Side chain swaps in a nanobody against the ferric uptake regulation protein

The surface covered by the modelled nanobody lay mostly on helices of the target, the ferric uptake regulation protein from Bacillota, and extended onto nearby loop and strand residues. It mixed aromatic rings and small hydroxyl side chains with charged groups, more of them basic than acidic.

Target sequence, possibly a single domain of the protein: MAEYETKQKRILLDFLRAHPDRGFSVEELYSALCEAGPIEQVPGKSTIYRFIPKLVSEGLVKRFSGEHGRQFAYQIVSCDHCDAHLHLKCTACGGLYHMDHAVSERIMNEVLSRSNFSLDEKETVLFGVCNGCKERRKE

Starting nanobody: QVQLQESGGGLVQAGGSLRLSCAASGNTFSLYAMGWYRQAPGKEREFVAAIDSDGSTQYADSVKGRFTISRDNAKNTVYLQMNSLKPEDTAVYYCASESDDYWGQGTQVTVSS

This is the structural model for those sequences.
Amino acid sequence: MAEYETKQKRILLDFLRAHPDRGFSVEELYSALCEAGPIEQVPGKSTIYRFIPKLVSEGLVKRFSGEHGRQFAYQIVSCDHCDAHLHLKCTACGGLYHMDHAVSERIMNEVLSRSNFSLDEKETVLFGVCNGCKERRKE
Amino acid sequence: QVQLQESGGGLVQAGGSLRLSCAASGNTFSLYAMGWYRQAPGKEREFVAAIDSDGSTQYADSVKGRFTISRDNAKNTVYLQMNSLKPEDTAVYYCASESDDYWGQGTQVTVSS
Repeated sequence: MAEYETKQKRILLDFLRAHPDRGFSVEELYSALCEAGPIEQVPGKSTIYRFIPKLVSEGLVKRFSGEHGRQFAYQIVSCDHCDAHLHLKCTACGGLYHMDHAVSERIMNEVLSRSNFSLDEKETVLFGVCNGCKERRKE
Repeated sequence: QVQLQESGGGLVQAGGSLRLSCAASGNTFSLYAMGWYRQAPGKEREFVAAIDSDGSTQYADSVKGRFTISRDNAKNTVYLQMNSLKPEDTAVYYCASESDDYWGQGTQVTVSS
């Protein structure tokens, strides 16, 4: 691969690593990169669409479905013990939260022992409503 | 500034072949990576293939071994040879450069069983 592509890949990864608790669509990622730095160093949308699938296949980035299945969101996978975390997605605000490692492990083990089923952590996201959104709804 | 026009789409039976062309205008075609992307109804646009200015290529896993991207810098044209087509390849195919939002209008490829 060309040295230019390595720099573009690094720019994408560095930005995602700076936001480890957020997911981005391709459009959101492009817009955020444009706001954050010099425009001449921002990868074009076509470049982002090209590199994101590679980052997902390498296990560096997690893909999950957005609203109505129309778009995907992409979020960096933590390098330290990250494959042992289940993810929680709020359907009200869209926030992505990491489940505690110990709790994730217990849940995966319970499902294995009681249902004879091994959860695919990389593809599994649990959807619900975060506490902040529940408190706003009480009004 | 690059303007892109796709052509060569159509209806083809499964197992068949089709060759897409993308004519680019502008003085800087040879400086940019060029790519093919596709979008099926109700789905997000996805990467298919790219070719860098030096001729290096990249393919989506779903098309490796079946599709070939090439470029002719003298004609400012990028091509996508699509072989062994499957119904899952049905989509509008777009040509794009590494420049941001400048995409062509797309060309429809329909693969029937």

All structures and changes in binding described here were computed predictions, and none was measured at the bench. Numbering ran sequentially along each chain, without an antibody scheme. A script chose the swaps, and each mutant was built on and compared with the baseline, meaning the best design up to that point. The first baseline was the starting nanobody, which could not be placed on the target with confidence.

The mutant S97→Y/E98→D, in the binder's CDR3 loop, ranked worse than the baseline. It put a large ring in place of a serine and shortened the neighbouring acid. Neither design had a reliable placement, so contacts could not explain the result.

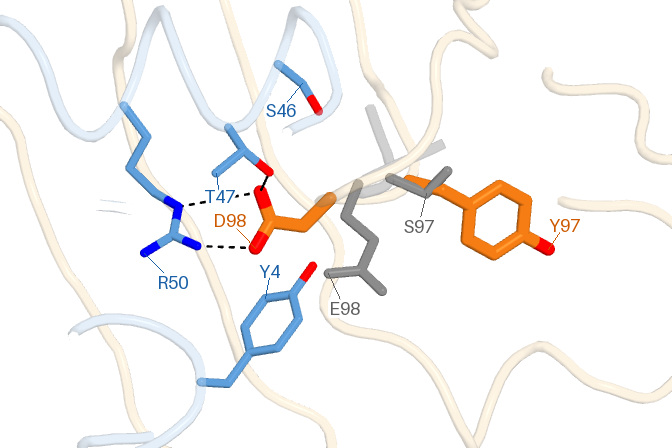
Binder swaps S97→Y/E98→D with target Y4, S46, T47 and R50, with old side chains in gray, new ones in orange and target residues in blue. Throughout, dashed lines are the polar contacts of just the one model drawn; the text follows the consensus of the predictions, so the two can differ.

In CDR2, D52→Y/D54→I also ranked worse. Two small acids became larger, more hydrophobic residues, and the binding mode remained uncertain.

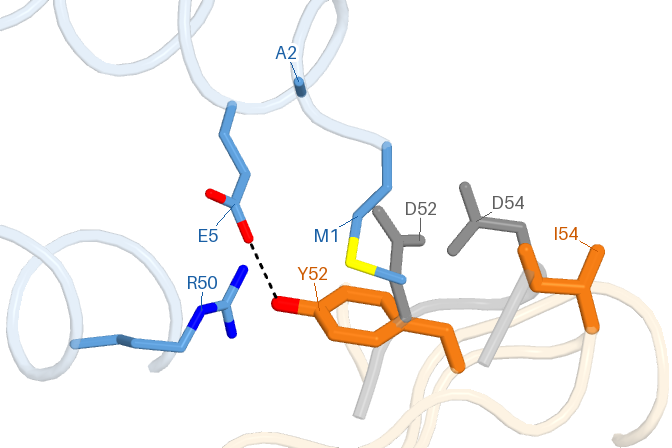
Binder swaps D52→Y/D54→I with target M1, A2, E5 and R50.

Pairing a CDR2 swap with one in CDR3, D52→E/D101→R, gave a worse ranking. The first lengthened an acid and the second reversed a charge, but no dependable interface emerged to show which mattered.

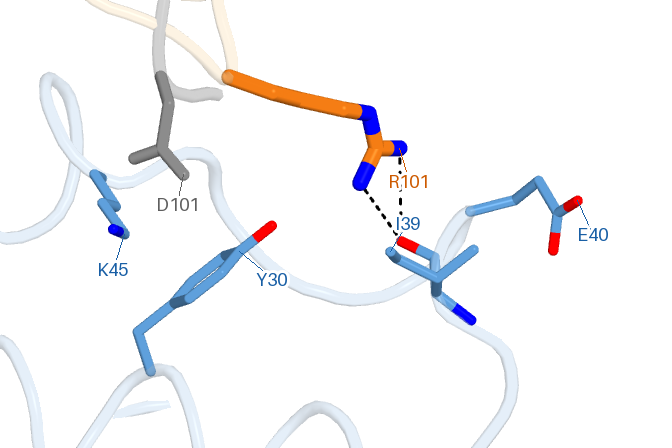
Binder swap D101→R with target Y30, I39, E40 and K45.

The mutant D52→N/D100→S ranked worse as well. Replacing one acid in CDR2 and another in CDR3 with neutral polar residues did not settle the nanobody on the target.

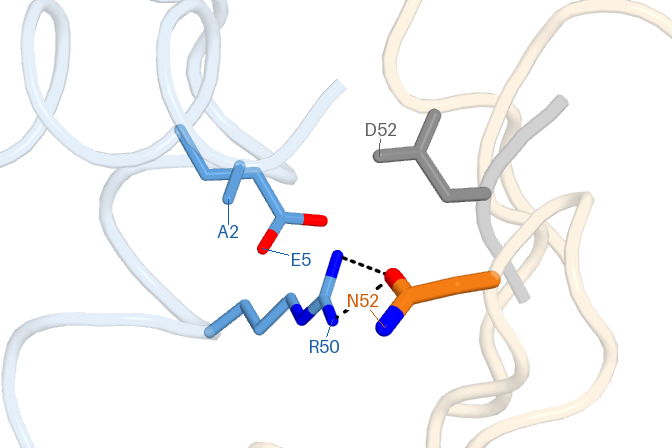
Binder swap D52→N with target A2, E5 and R50.

With A50→L/E98→P, the ranking was again worse. Leucine added bulk in CDR2, while proline removed a charge and restricted the backbone of CDR3. There were still no trustworthy contacts to interpret, and the starting sequence remained the baseline.

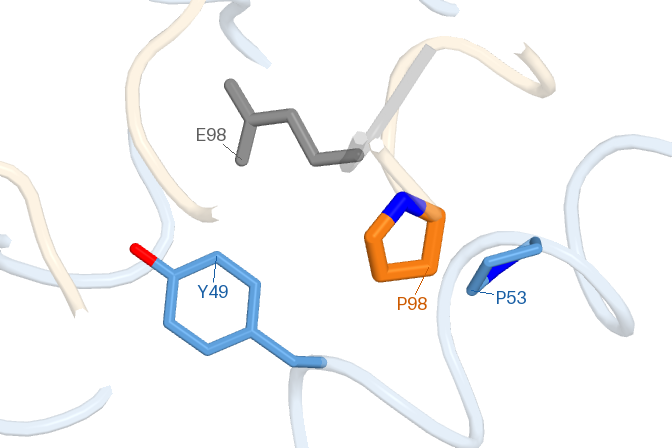
Binder swap E98→P with target Y49 and P53, the old binder laid onto the new pose.

The mutant A33→P/S99→Q ranked better and became the baseline. The nanobody now had a credible placement, in which its P33 in CDR1 grazed target R50 and its Q99 in CDR3 brushed target Y4. Such light contacts explained little by themselves. Proline may have stiffened CDR1 in a useful shape, and glutamine may have offered more reach than serine, but their contributions could not be separated.

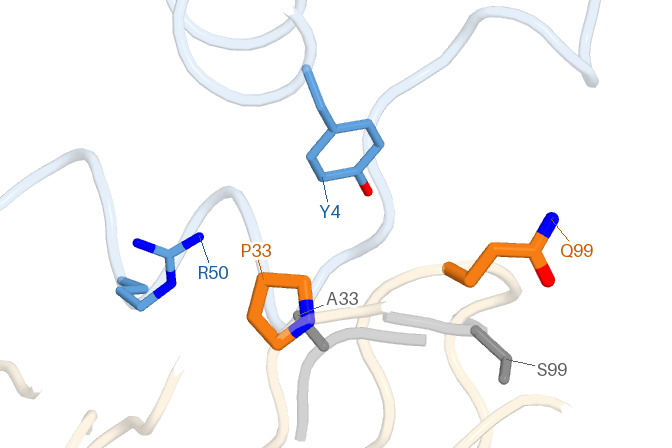
Binder swaps A33→P/S99→Q with target Y4 and R50.

Against this baseline, Q58→L/D101→Q ranked worse. Binder Q58 in CDR2 had rested against target R50 and hydrogen bonded to it, backbone included. Binder D101 had lain against target G44 and K45, with hydrogen bonds to the backbone of K45 and S46 and to the S46 side chain. The mutant could no longer be placed reliably. A leucine side chain cannot hydrogen bond, and glutamine is longer than aspartate and uncharged, so either swap could have disturbed a polar anchor.

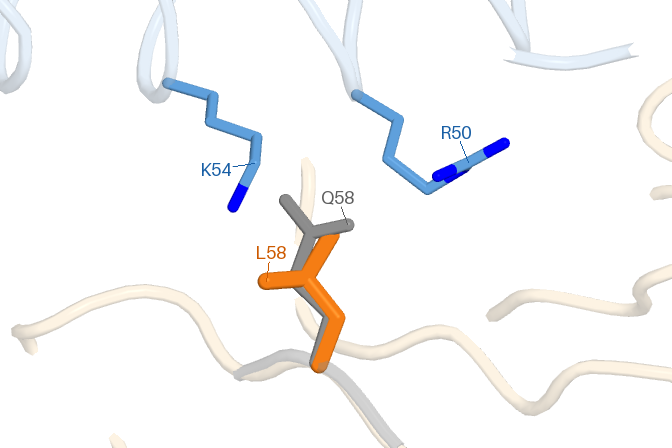
Binder swap Q58→L with target R50 and K54, the mutant laid onto the earlier design's pose.

The pair I51→F/D100→G, in CDR2 and CDR3, ranked far better, and both swaps were carried forward. Neither position made a lasting contact with the target before or after. The gains appeared elsewhere: binder P33 now packed against target Y4 and R50, and the backbone of binder S53 hydrogen bonded to target E5. This suggested an indirect effect. Phenylalanine may have adjusted the packing beneath CDR2, or glycine may have let CDR3 turn more easily.

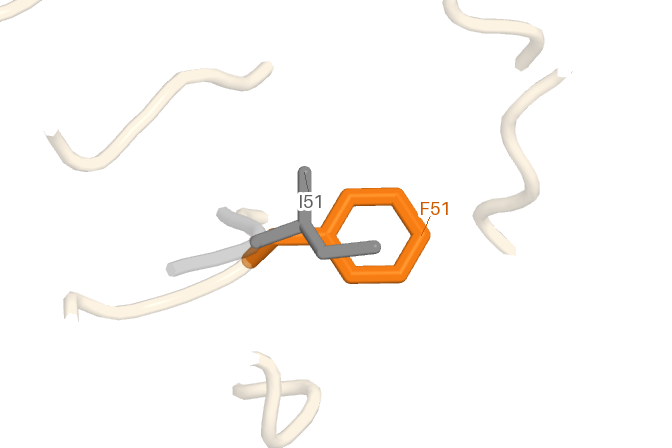
Binder swap I51→F, with no target residue close enough to be drawn.

Next, S53→W/D101→E ranked far worse. Binder S53 had fitted against target M1 and E5, hydrogen bonding to the M1 backbone and, through both its side chain and its backbone, to E5. Binder D101 had held the target stretch from G44 to S46. The mutant had no dependable placement. Tryptophan may have been too large for the serine's site, and glutamate, although still acidic, may have overshot the backbone groups that aspartate reached.

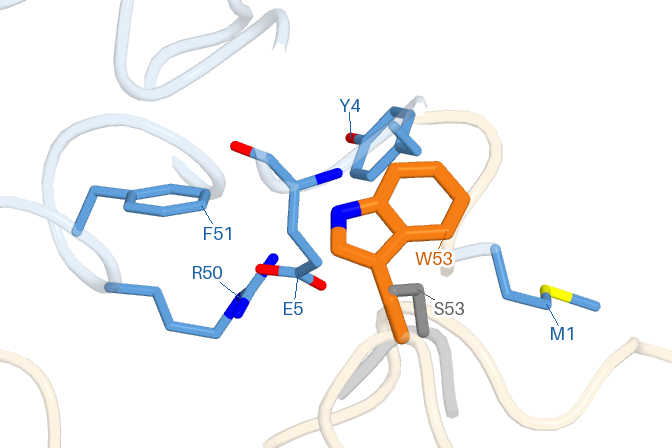
Binder swap S53→W with target M1, Y4, E5, R50 and F51, the mutant laid onto the earlier design's pose.

For P33→G/D52→N, the ranking was far worse. Binder N52 removed an acid that had sat close to the like charge of target E5, and it gained a hydrogen bond to target R50. Glycine, however, gave up the proline's packing against target Y4 and R50, and Y4 also lost its packing with binder Y32 and its hydrogen bond with binder E98. The losses around this tyrosine plausibly outweighed a swap that looked sensible locally.

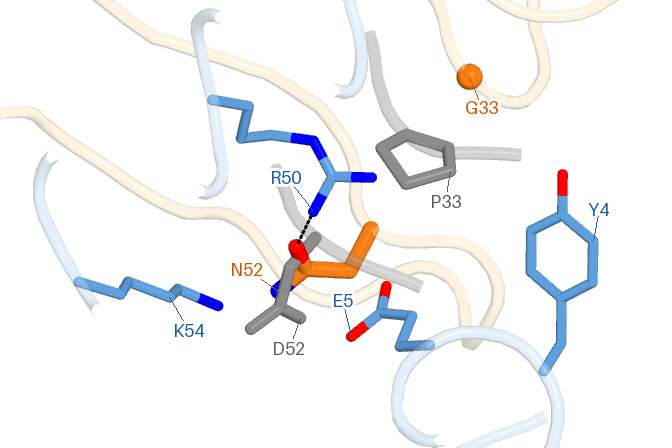
Binder swaps P33→G/D52→N with target Y4, E5, R50 and K54.

The CDR2 mutant D54→A/Q58→D ranked better and took over as the baseline. Binder Q58 had hydrogen bonded to target R50 and packed against R50 and K54, whereas D58 formed salt bridges with both. Binder A54 only skimmed target A2, where the aspartate had made no stable contact. Elsewhere, binder E44 gained a hydrogen bond to target Y74 and binder D52 packed against target E5, while binder Y32, P33 and E44 lost their packing with target Y4, R50 and Q71, respectively. An acid facing two basic side chains was the likeliest reason for the gain, although the alanine could have contributed.

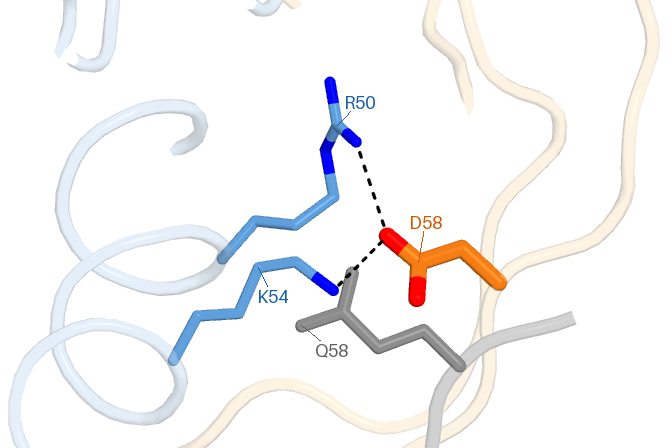
Binder swap Q58→D with target R50 and K54.

The mutant P33→G/S56→N ranked worse. Binder position 56 in CDR2 stayed clear of steady contact as either residue. Glycine again lost the packing against target Y4, and the hydrogen bond from binder E98 to target T47 disappeared. Both mutants carrying G33 had thus lost a CDR3 contact too, hinting that the proline supported more of the interface than it touched.

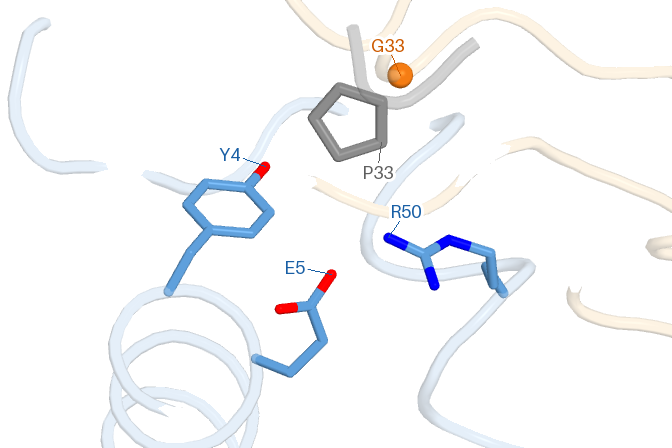
Binder swap P33→G with target Y4, E5 and R50.

Combining D58→A/Q99→D produced a far worse ranking. The binder lost the salt bridges from D58 to target R50 and K54, along with the packing of Q99 against target Y4, and neither replacement engaged the target consistently. Alanine had no charge to offer, and a short acid was probably a poor partner for an aromatic ring. Either loss could have dominated.

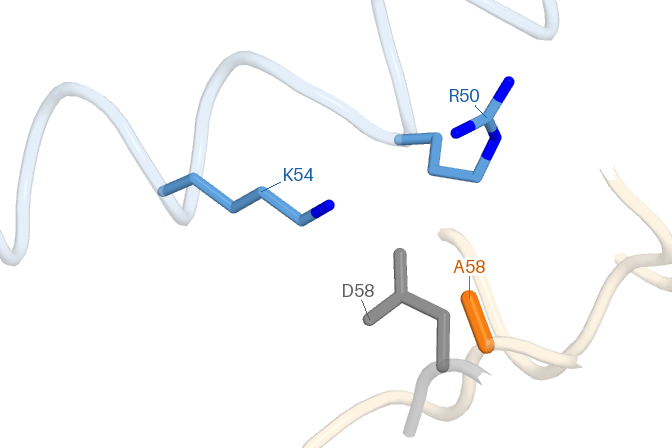
Binder swap D58→A with target R50 and K54.

In CDR3, S97→T/E98→L ranked far worse. Binder S97 had only brushed target S46, but E98 had hydrogen bonded to target Y4 and T47, packed against S46 and T47, and formed a salt bridge with R50. The mutant lost any reliable binding mode. Leucine could supply none of those polar bonds, making it the stronger suspect, though threonine was not tested alone.

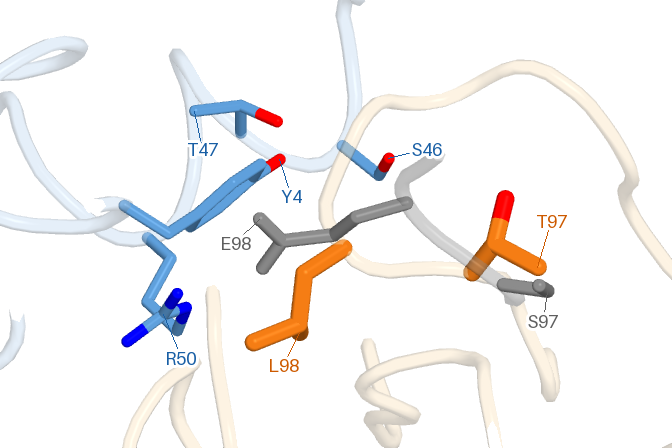
Binder swaps S97→T/E98→L with target Y4, S46, T47 and R50, the mutant laid onto the earlier design's pose.

The mutant S53→Y/E98→Q likewise ranked far worse, and its position on the target became uncertain. Binder S53 had packed against target Y4 and hydrogen bonded to E5, in a space that tyrosine may have overfilled. Glutamine kept the approximate shape of binder E98 but lacked the charge that had paired with target R50.

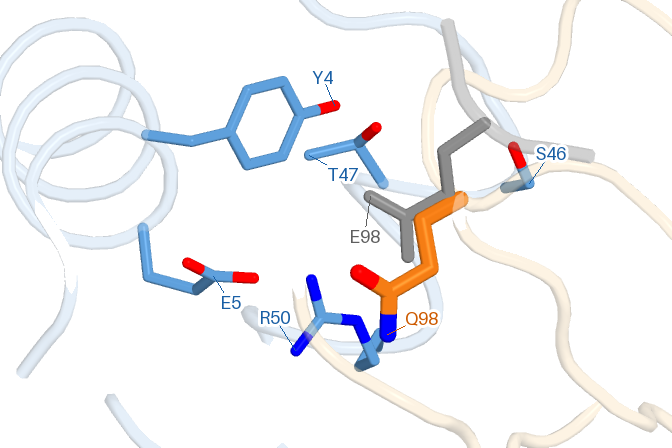
Binder swap E98→Q with target Y4, E5, S46, T47 and R50, the mutant laid onto the earlier design's pose.

With S53→N/S97→Y, the design ranked far worse. Binder N53 still lay against target Y4 but lost the serine's hydrogen bonds to target E5, and binder D52 no longer packed against E5 either. Binder Y97 touched target S46 as lightly as serine had, while the framework residue W103 gained packing against target K45. The lost bonds to E5 offered the most direct explanation, though the bulk of the tyrosine could also have been costly.

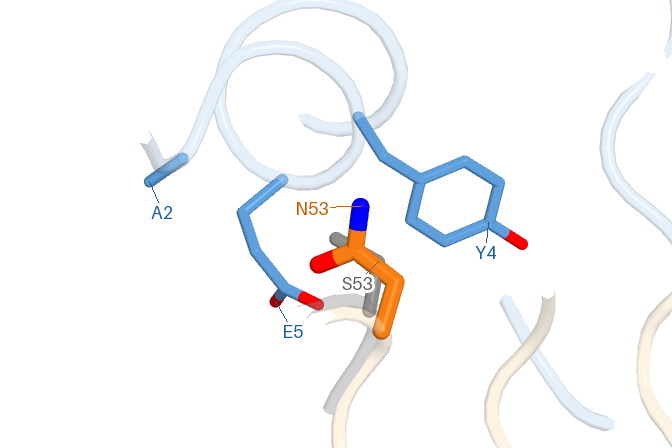
Binder swap S53→N with target A2, Y4 and E5.

The pair E98→Q/D101→Y ranked far worse than the baseline. It removed both remaining CDR3 acids, one of which had linked target Y4, T47 and R50 while the other bonded to the backbone of target K45 and S46. No convincing placement survived, consistent with a need for at least one of these carboxylates.

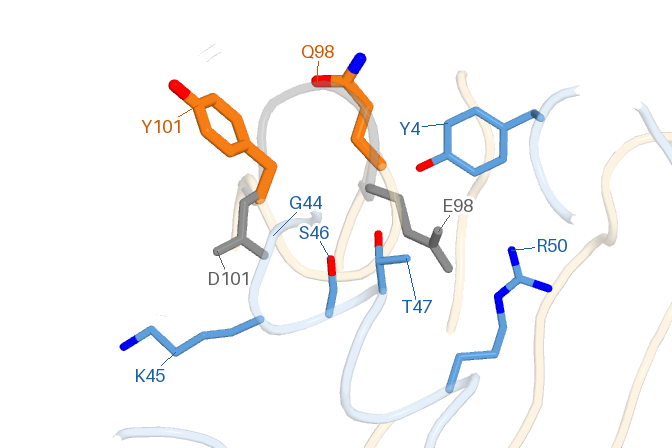
Binder swaps E98→Q/D101→Y with target Y4, G44, K45, S46, T47 and R50, the mutant laid onto the earlier design's pose.

The best design overall therefore carried A33→P/I51→F/D54→A/Q58→D/S99→Q/D100→G. It ranked far better than the starting nanobody, and its interface was predicted with confidence.

Final nanobody: QVQLQESGGGLVQAGGSLRLSCAASGNTFSLYPMGWYRQAPGKEREFVAAFDSAGSTDYADSVKGRFTISRDNAKNTVYLQMNSLKPEDTAVYYCASEQGDYWGQGTQVTVSS

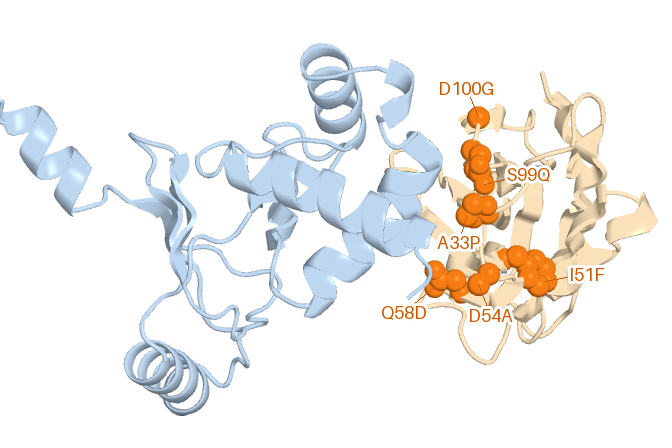
The whole final complex, with the target in pale blue, the binder in pale orange and side chains that differ from the start as orange spheres.

Against this target, the predictions favored well-placed acids on the binder: D58 for target R50 and K54, E98 for target Y4, T47 and R50, and a short D101 for the backbone of target K45 and S46. They also favored a small hydroxyl at binder position 53 to bond with target E5, and binder P33 and Q99 to pack against target Y4. Binder F51 and G100 were favored as a pair despite making no steady contact. The untested framework residues completed the modelled interface, with binder Y37, E44, R45 and W103 gathered around target Y49 and binder F47 against target R50.

The predictions disfavored mutants that replaced any of those three acids, even with another acid at 98 or 101, as well as those that enlarged binder S53 or S97, put glycine at 33 or put aspartate at 99. No mutant that replaced binder D52 helped, despite its closeness to target E5. Because every swap came with a partner, these preferences remained inferences, but together they pointed to a binder with acids of the right length, snug packing around target Y4 and little bulk beside target E5.